Fitting a minibinder to a VOC family protein

A methionine was the landmark of this site, set in a loop just past a target strand that offered backbone hydrogen bonds to a partner. The target was a VOC family protein from Eubacteriales, and the binder was a 91-residue miniprotein. All structures and binding effects here were calculated, and would need testing at the bench.

Target sequence: MKIKNYMLVVKDLEKSKDFYWKVLGLRTLADMGIHAVLTGGLALQTEGSFKEFTGKEISYHGNDTEIYFEEDVFDSFVEKLYSMEKIEYVHPVMEHSWGQRVVRLYDPDHHIIEVGENMKTVCRRYLDQGMTMEEIAEKMGIPLKAVKAYAR

Starting binder: GEEEEEEEEIEELKELQKKTISPKIFQELMRIVTDLVLEAENGSLFSTMEDLFEALRKFLKKRFAKEDVDVFMFYNKKKEEITIAIFKKEN

That methionine was the target's M32. The starting binder paired its second strand with target residues R27 to D31, while its second helix lay across M32, F53 and V37 and reached K4. Each step edited the incumbent, the best design so far, and was compared with it.

The first step was T83N, on the binder's pairing strand, where the threonine only grazed target D31. Computed binding went up sharply, and this became the incumbent. The asparagine hardly touched D31 either, so the contacts did not explain the gain.

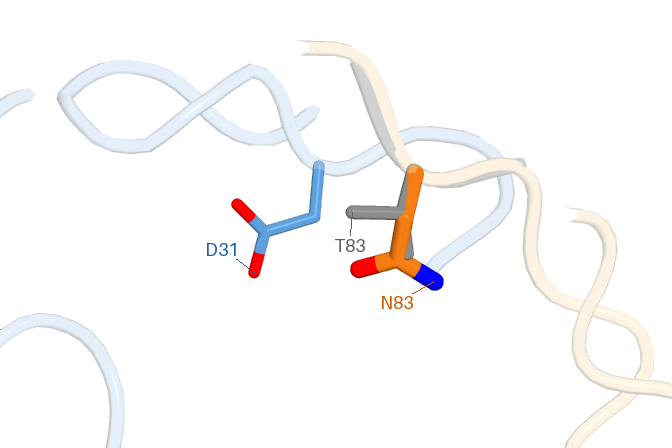
T83N beside target D31, with the old side chain gray, the new one orange and target residues blue. Here and below, any dashes link polar atoms that lie close in one sampled model; only those that persist from model to model count as bonds in the text.

Next came K14R+M30I. In the binder's first helix, K14 formed a salt bridge with target D31 and rested on G33; in the second, M30 lay against target M32 and H35. The result was a better predicted binder, and both edits were kept. R14 preserved the lysine's contacts and added a hydrogen bond to the D31 backbone, while I30 extended its packing to F53, although binder F26 lost touch with M32 and H35. Either the guanidinium's extra donors or the branched side chain's fit could have helped.

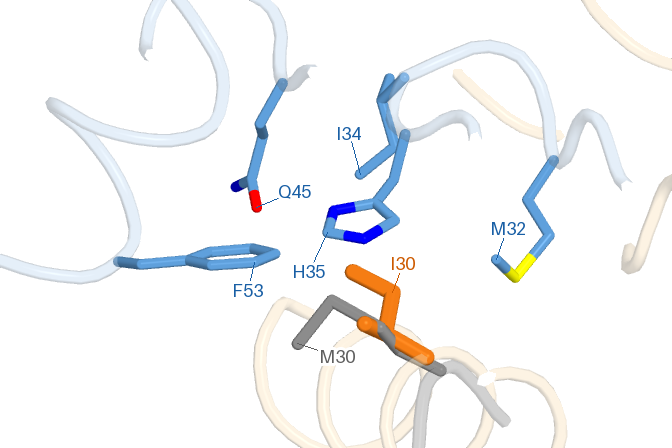
M30I among target M32, I34, H35 and F53.

R14N then replaced the arginine that held target D31 by both side chain and backbone. This was predicted to be harmful, and R14 stayed. Asparagine made no lasting target contact, probably because it was too short to reach and had no charge to attract the aspartate.

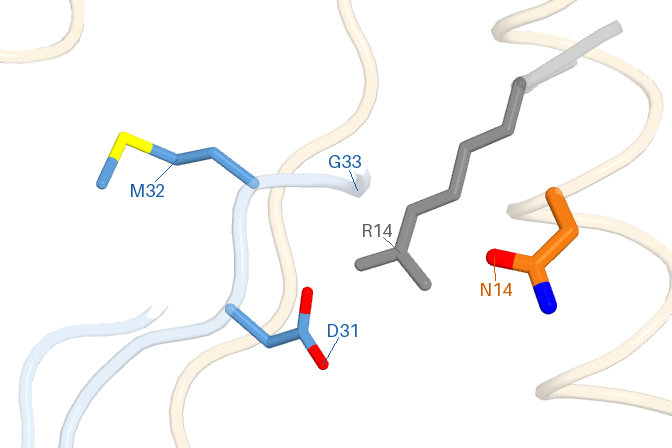
R14N with target D31, M32 and G33.

L38Q+E90D changed a second-helix leucine that touched target N5 and a binder loop glutamate away from the interface. Computed binding hardly moved, and neither edit was kept. Q38 lay along target K4 and hydrogen-bonded to it, backbone included, while D90 touched nothing. Binder E80 lost its backbone hydrogen bond to target R27, which may have offset any gain.

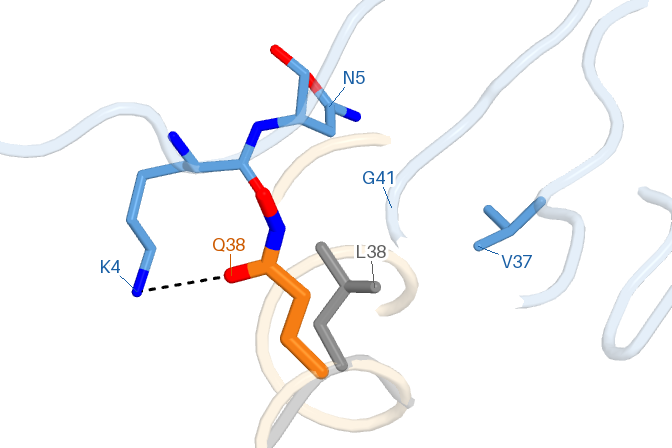
L38Q near target K4, N5 and V37.

In V33I+L38K, both edits fell on the second helix, where V33 contacted target M32 and L38 contacted N5. The pair made a poorer predicted binder and was dropped. I33 still met M32, K38 packed against target K4 and bonded to its backbone, and binder D35 gained a salt bridge to K4. Crowding at M32 or a lysine beside a lysine might have outweighed these additions.

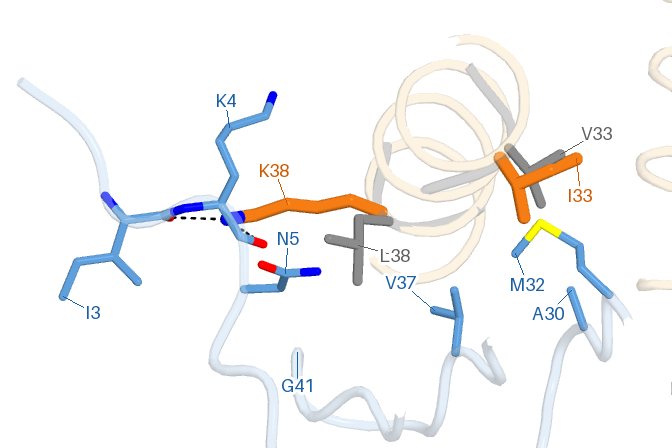
V33I+L38K with target K4, N5, M32 and V37.

R63Y+E81Q combined a third-helix position that had no target contact with a strand glutamate that bridged to target K17, touched T28 and sat near the like-charged D31. The change was predicted to be harmless, but the incumbent stood. Y63 remained off the interface, Q81 kept only T28, and binder D35 and L38 picked up target K4. Losing an attraction and a repulsion together may have evened out at 81.

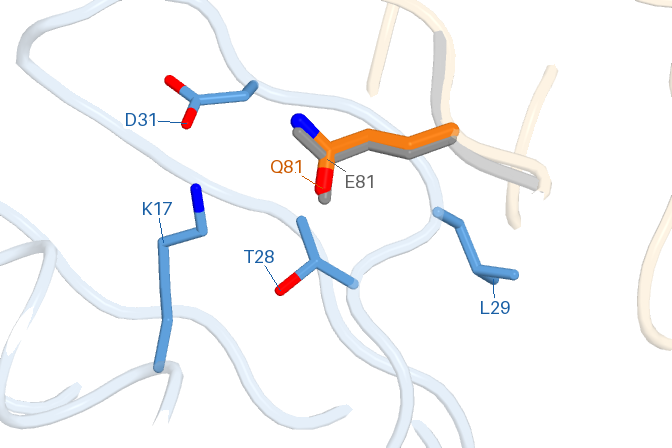
E81Q with target K17, T28 and D31.

The next step, F26M+R63K+D68G, altered the phenylalanine lying against target I34 and F53, plus two binder residues clear of the target. Computed binding stayed level, and nothing was carried forward. M26 met the same partners, suggesting that a flexible hydrophobic chain could stand in for the ring; K63 and G68 made no contacts.

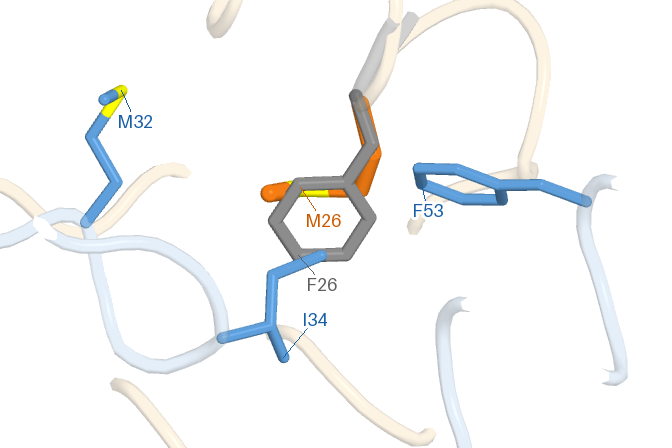
F26M beside target M32, I34 and F53.

V33A+L38F returned to the binder residues on target M32 and N5. The variant was neither a better nor a poorer predicted binder, and was set aside. A33 still reached M32, though binder I30 no longer did; F38 settled against target K4, and binder D35 bridged to that lysine. Both positions appeared to allow some change in size, unless their effects cancelled.

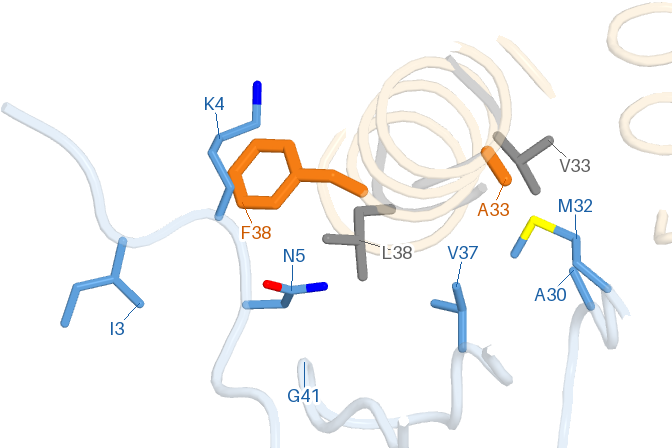
V33A+L38F with target K4, N5, M32 and V37.

P23A+E41R+I82T spanned the interface. Binder P23 sat on target E52 and F53, E41 touched T39 and bonded to the G40 backbone, and I82 paired with L29 and D31 while covering A30. Computed binding went down, so the incumbent remained. A23 and T82 retained their contacts, but R41 gave up T39 and G40 for L29, and binder E80 lost its salt bridge and backbone bond to target R27. Those lost anchors, or a polar threonine against A30, were plausible causes that this step could not separate.

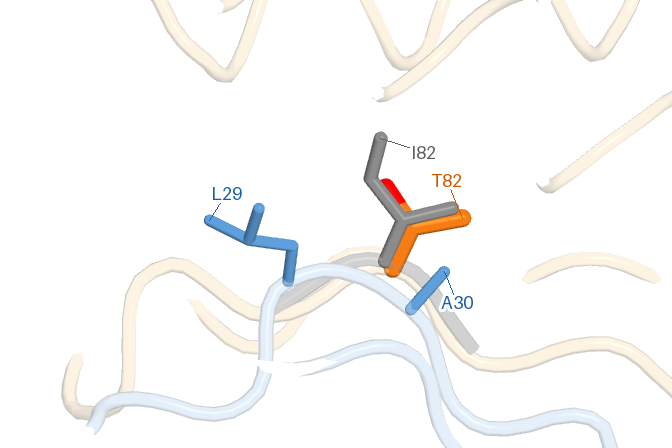
I82T beside target L29 and A30.

Y75F removed a hydroxyl from the binder's first strand, at a residue with no steady target contact. Predicted binding was essentially unchanged, and the tyrosine stayed. Phenylalanine did not engage the target either, so the hydroxyl seemed to matter little here.

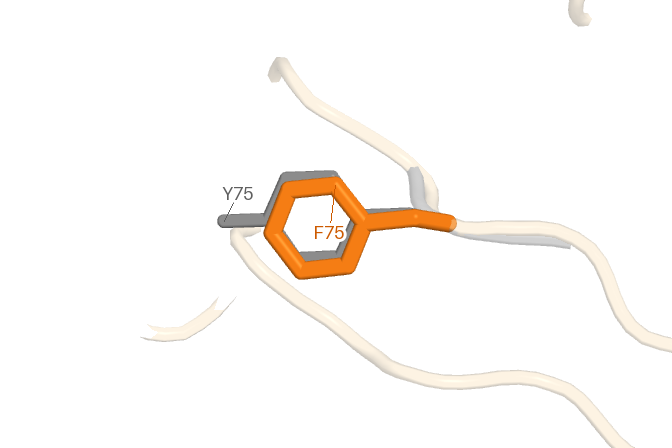
Y75F, with no target residue near enough to show.

R14E+I84V changed the arginine on target D31 and G33, along with the strand isoleucine that paired with D31 and leaned on M32. The design was a far poorer predicted binder and was discarded. V84 kept both contacts, whereas E14 had none. As with asparagine, the hold on D31 was gone, and a negative charge now stood near the aspartate. That made R14E the likelier cause, though the smaller valine could have contributed.

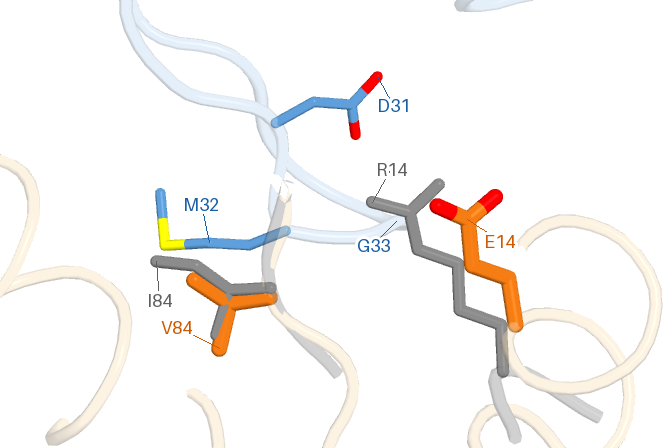
R14E+I84V with target D31, M32 and G33.

L29W enlarged a leucine of the binder's second helix that rested on target M32. Computed binding fell steeply, and leucine was retained. Tryptophan still touched M32, but binder I84 no longer did. The bulky indole probably disrupted the close fit of helix and strand around the methionine.

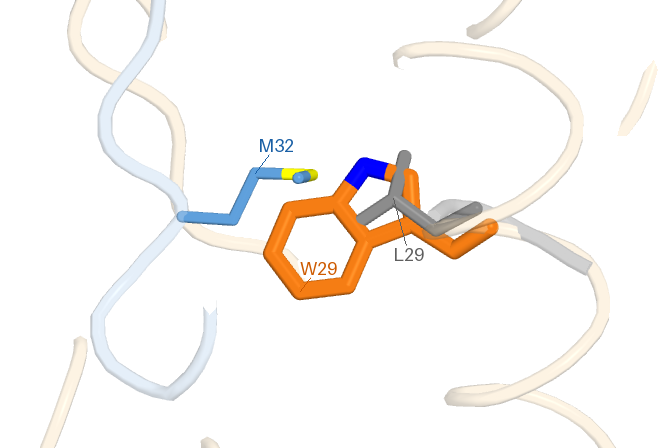
L29W beside target M32.

F26M+L38Q+E80Q followed. F26 lay on target I34 and F53, L38 on N5, and strand residue E80 held R27 through packing, a backbone hydrogen bond and a salt bridge. The combination was predicted to be helpful and became the incumbent. M26 kept its partners, Q38 packed on target K4 and bonded to its backbone, and Q80 gave up only the salt bridge. Binder R14 also gained packing against D31. F26M and L38Q had each appeared in neutral steps, which hinted at E80Q, but no variant isolated it. One possibility was that Q38 paid off when the backbone bond to R27 survived, as it did here.

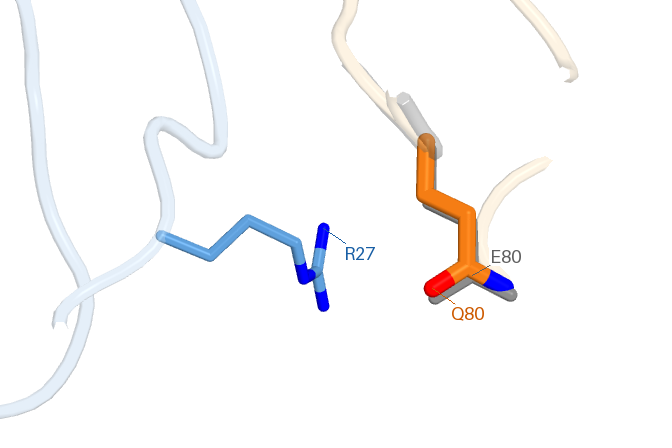
E80Q beside target R27.

E12K reversed a charge on the binder's first helix, at a position out of contact with the target. Computed binding held steady, and the edit was not kept. The lysine found no partner either, presumably because it faced away from the site.

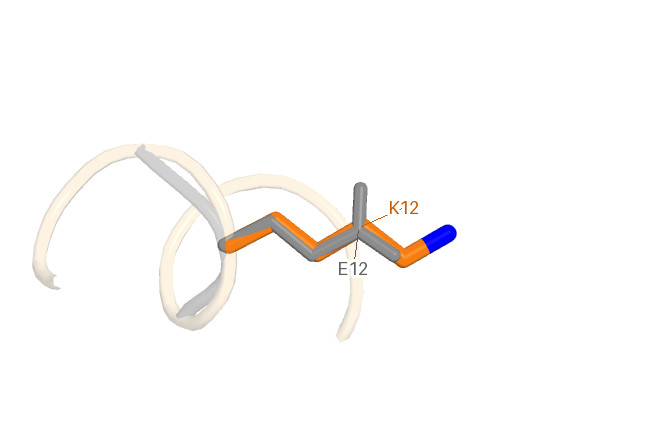
E12K, with no target residue close enough to draw.

E81Q was then tried alone, at the glutamate lying between target K17, T28 and D31. It proved harmless in the prediction, without displacing the incumbent. Glutamine kept T28, and binder R14 lost its packing on D31. The K17 salt bridge thus seemed dispensable, perhaps because repulsion from D31 vanished with it.

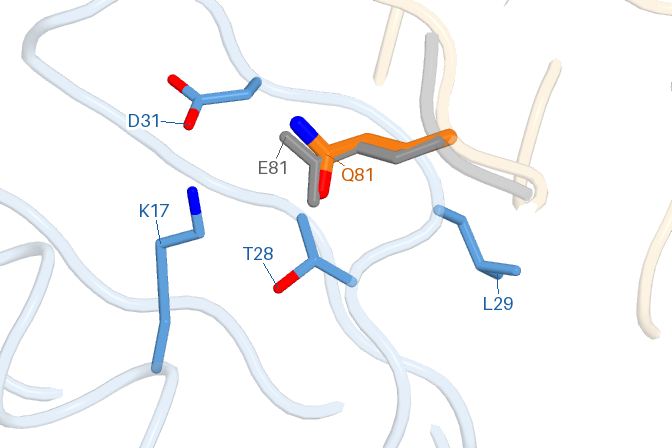
E81Q among target K17, T28, L29 and D31.

P23L+E81R+I84A changed the proline on target E52 and F53, the glutamate bridging to K17, and the isoleucine on M32. Computed binding dropped a long way, and all were rejected. L23 kept its partners. R81 bonded to the T28 backbone but brought a positive charge close to K17, while A84 maintained strand pairing and no longer reached M32. Repulsion and lost packing were both credible causes, and the latter echoed L29W.

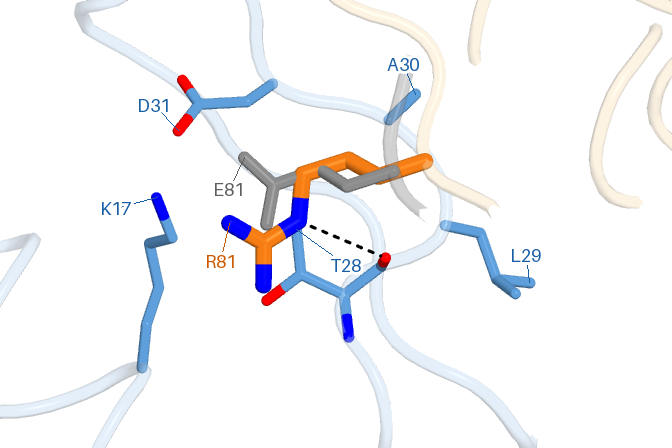
E81R with target K17, T28 and D31.

S22P+E81Q joined an edit in a binder loop that had no target contact to another removal of the charge facing target K17. Predicted binding was about the same, leaving the incumbent in place. P22 stayed clear of the target and Q81 again held only T28, consistent with neither the serine nor that charge being essential.

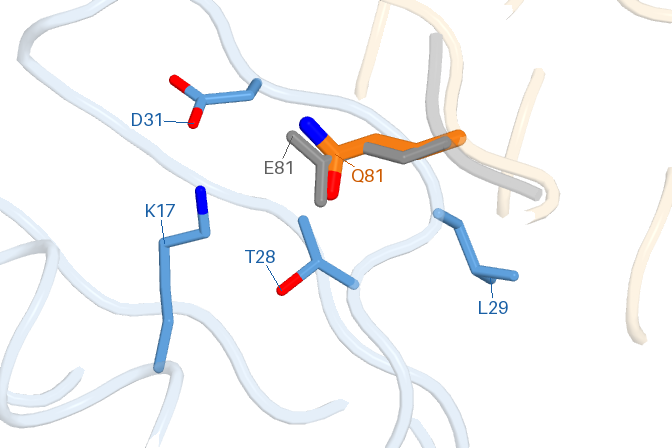
E81Q with target K17, T28, L29 and D31.

The best design was therefore the one from the F26M+L38Q+E80Q step, which also carried T83N, K14R and M30I. It was a far better predicted binder than the start, with a confidently modelled interface.

Final binder: GEEEEEEEEIEELRELQKKTISPKIMQELIRIVTDLVQEAENGSLFSTMEDLFEALRKFLKKRFAKEDVDVFMFYNKKKQEINIAIFKKEN

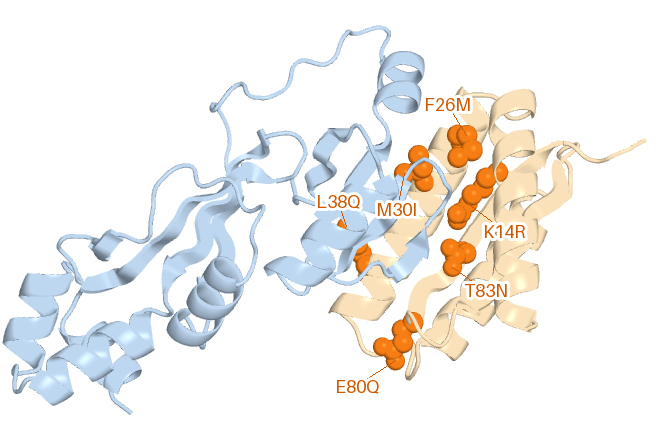
The final complex, with the target pale blue, the binder pale orange and side chains that differ from the start as orange spheres.

For this target, the predictions favored a binder strand paired with target R27, L29 and D31 through positions 80, 82 and 84, and modest hydrophobic side chains around target M32, as in binder L29, I30, V33 and I84. They favored a long, positive side chain at 14 to hold target D31, and asparagine at 83 for reasons that remained unclear. Binder P23, M26 and I30 covered target F53, while Q38 and E41 bonded to the backbone at target K4 and G40. Glutamine served at 80 and 81, so those salt bridges looked optional. The clearest things to avoid were tryptophan at 29 and a short, neutral residue at 14. With less certainty, since they came in combinations, the predictions also disfavored an acid at 14, smaller residues at 84, threonine at 82, and positive charges at 38, 41 or 81.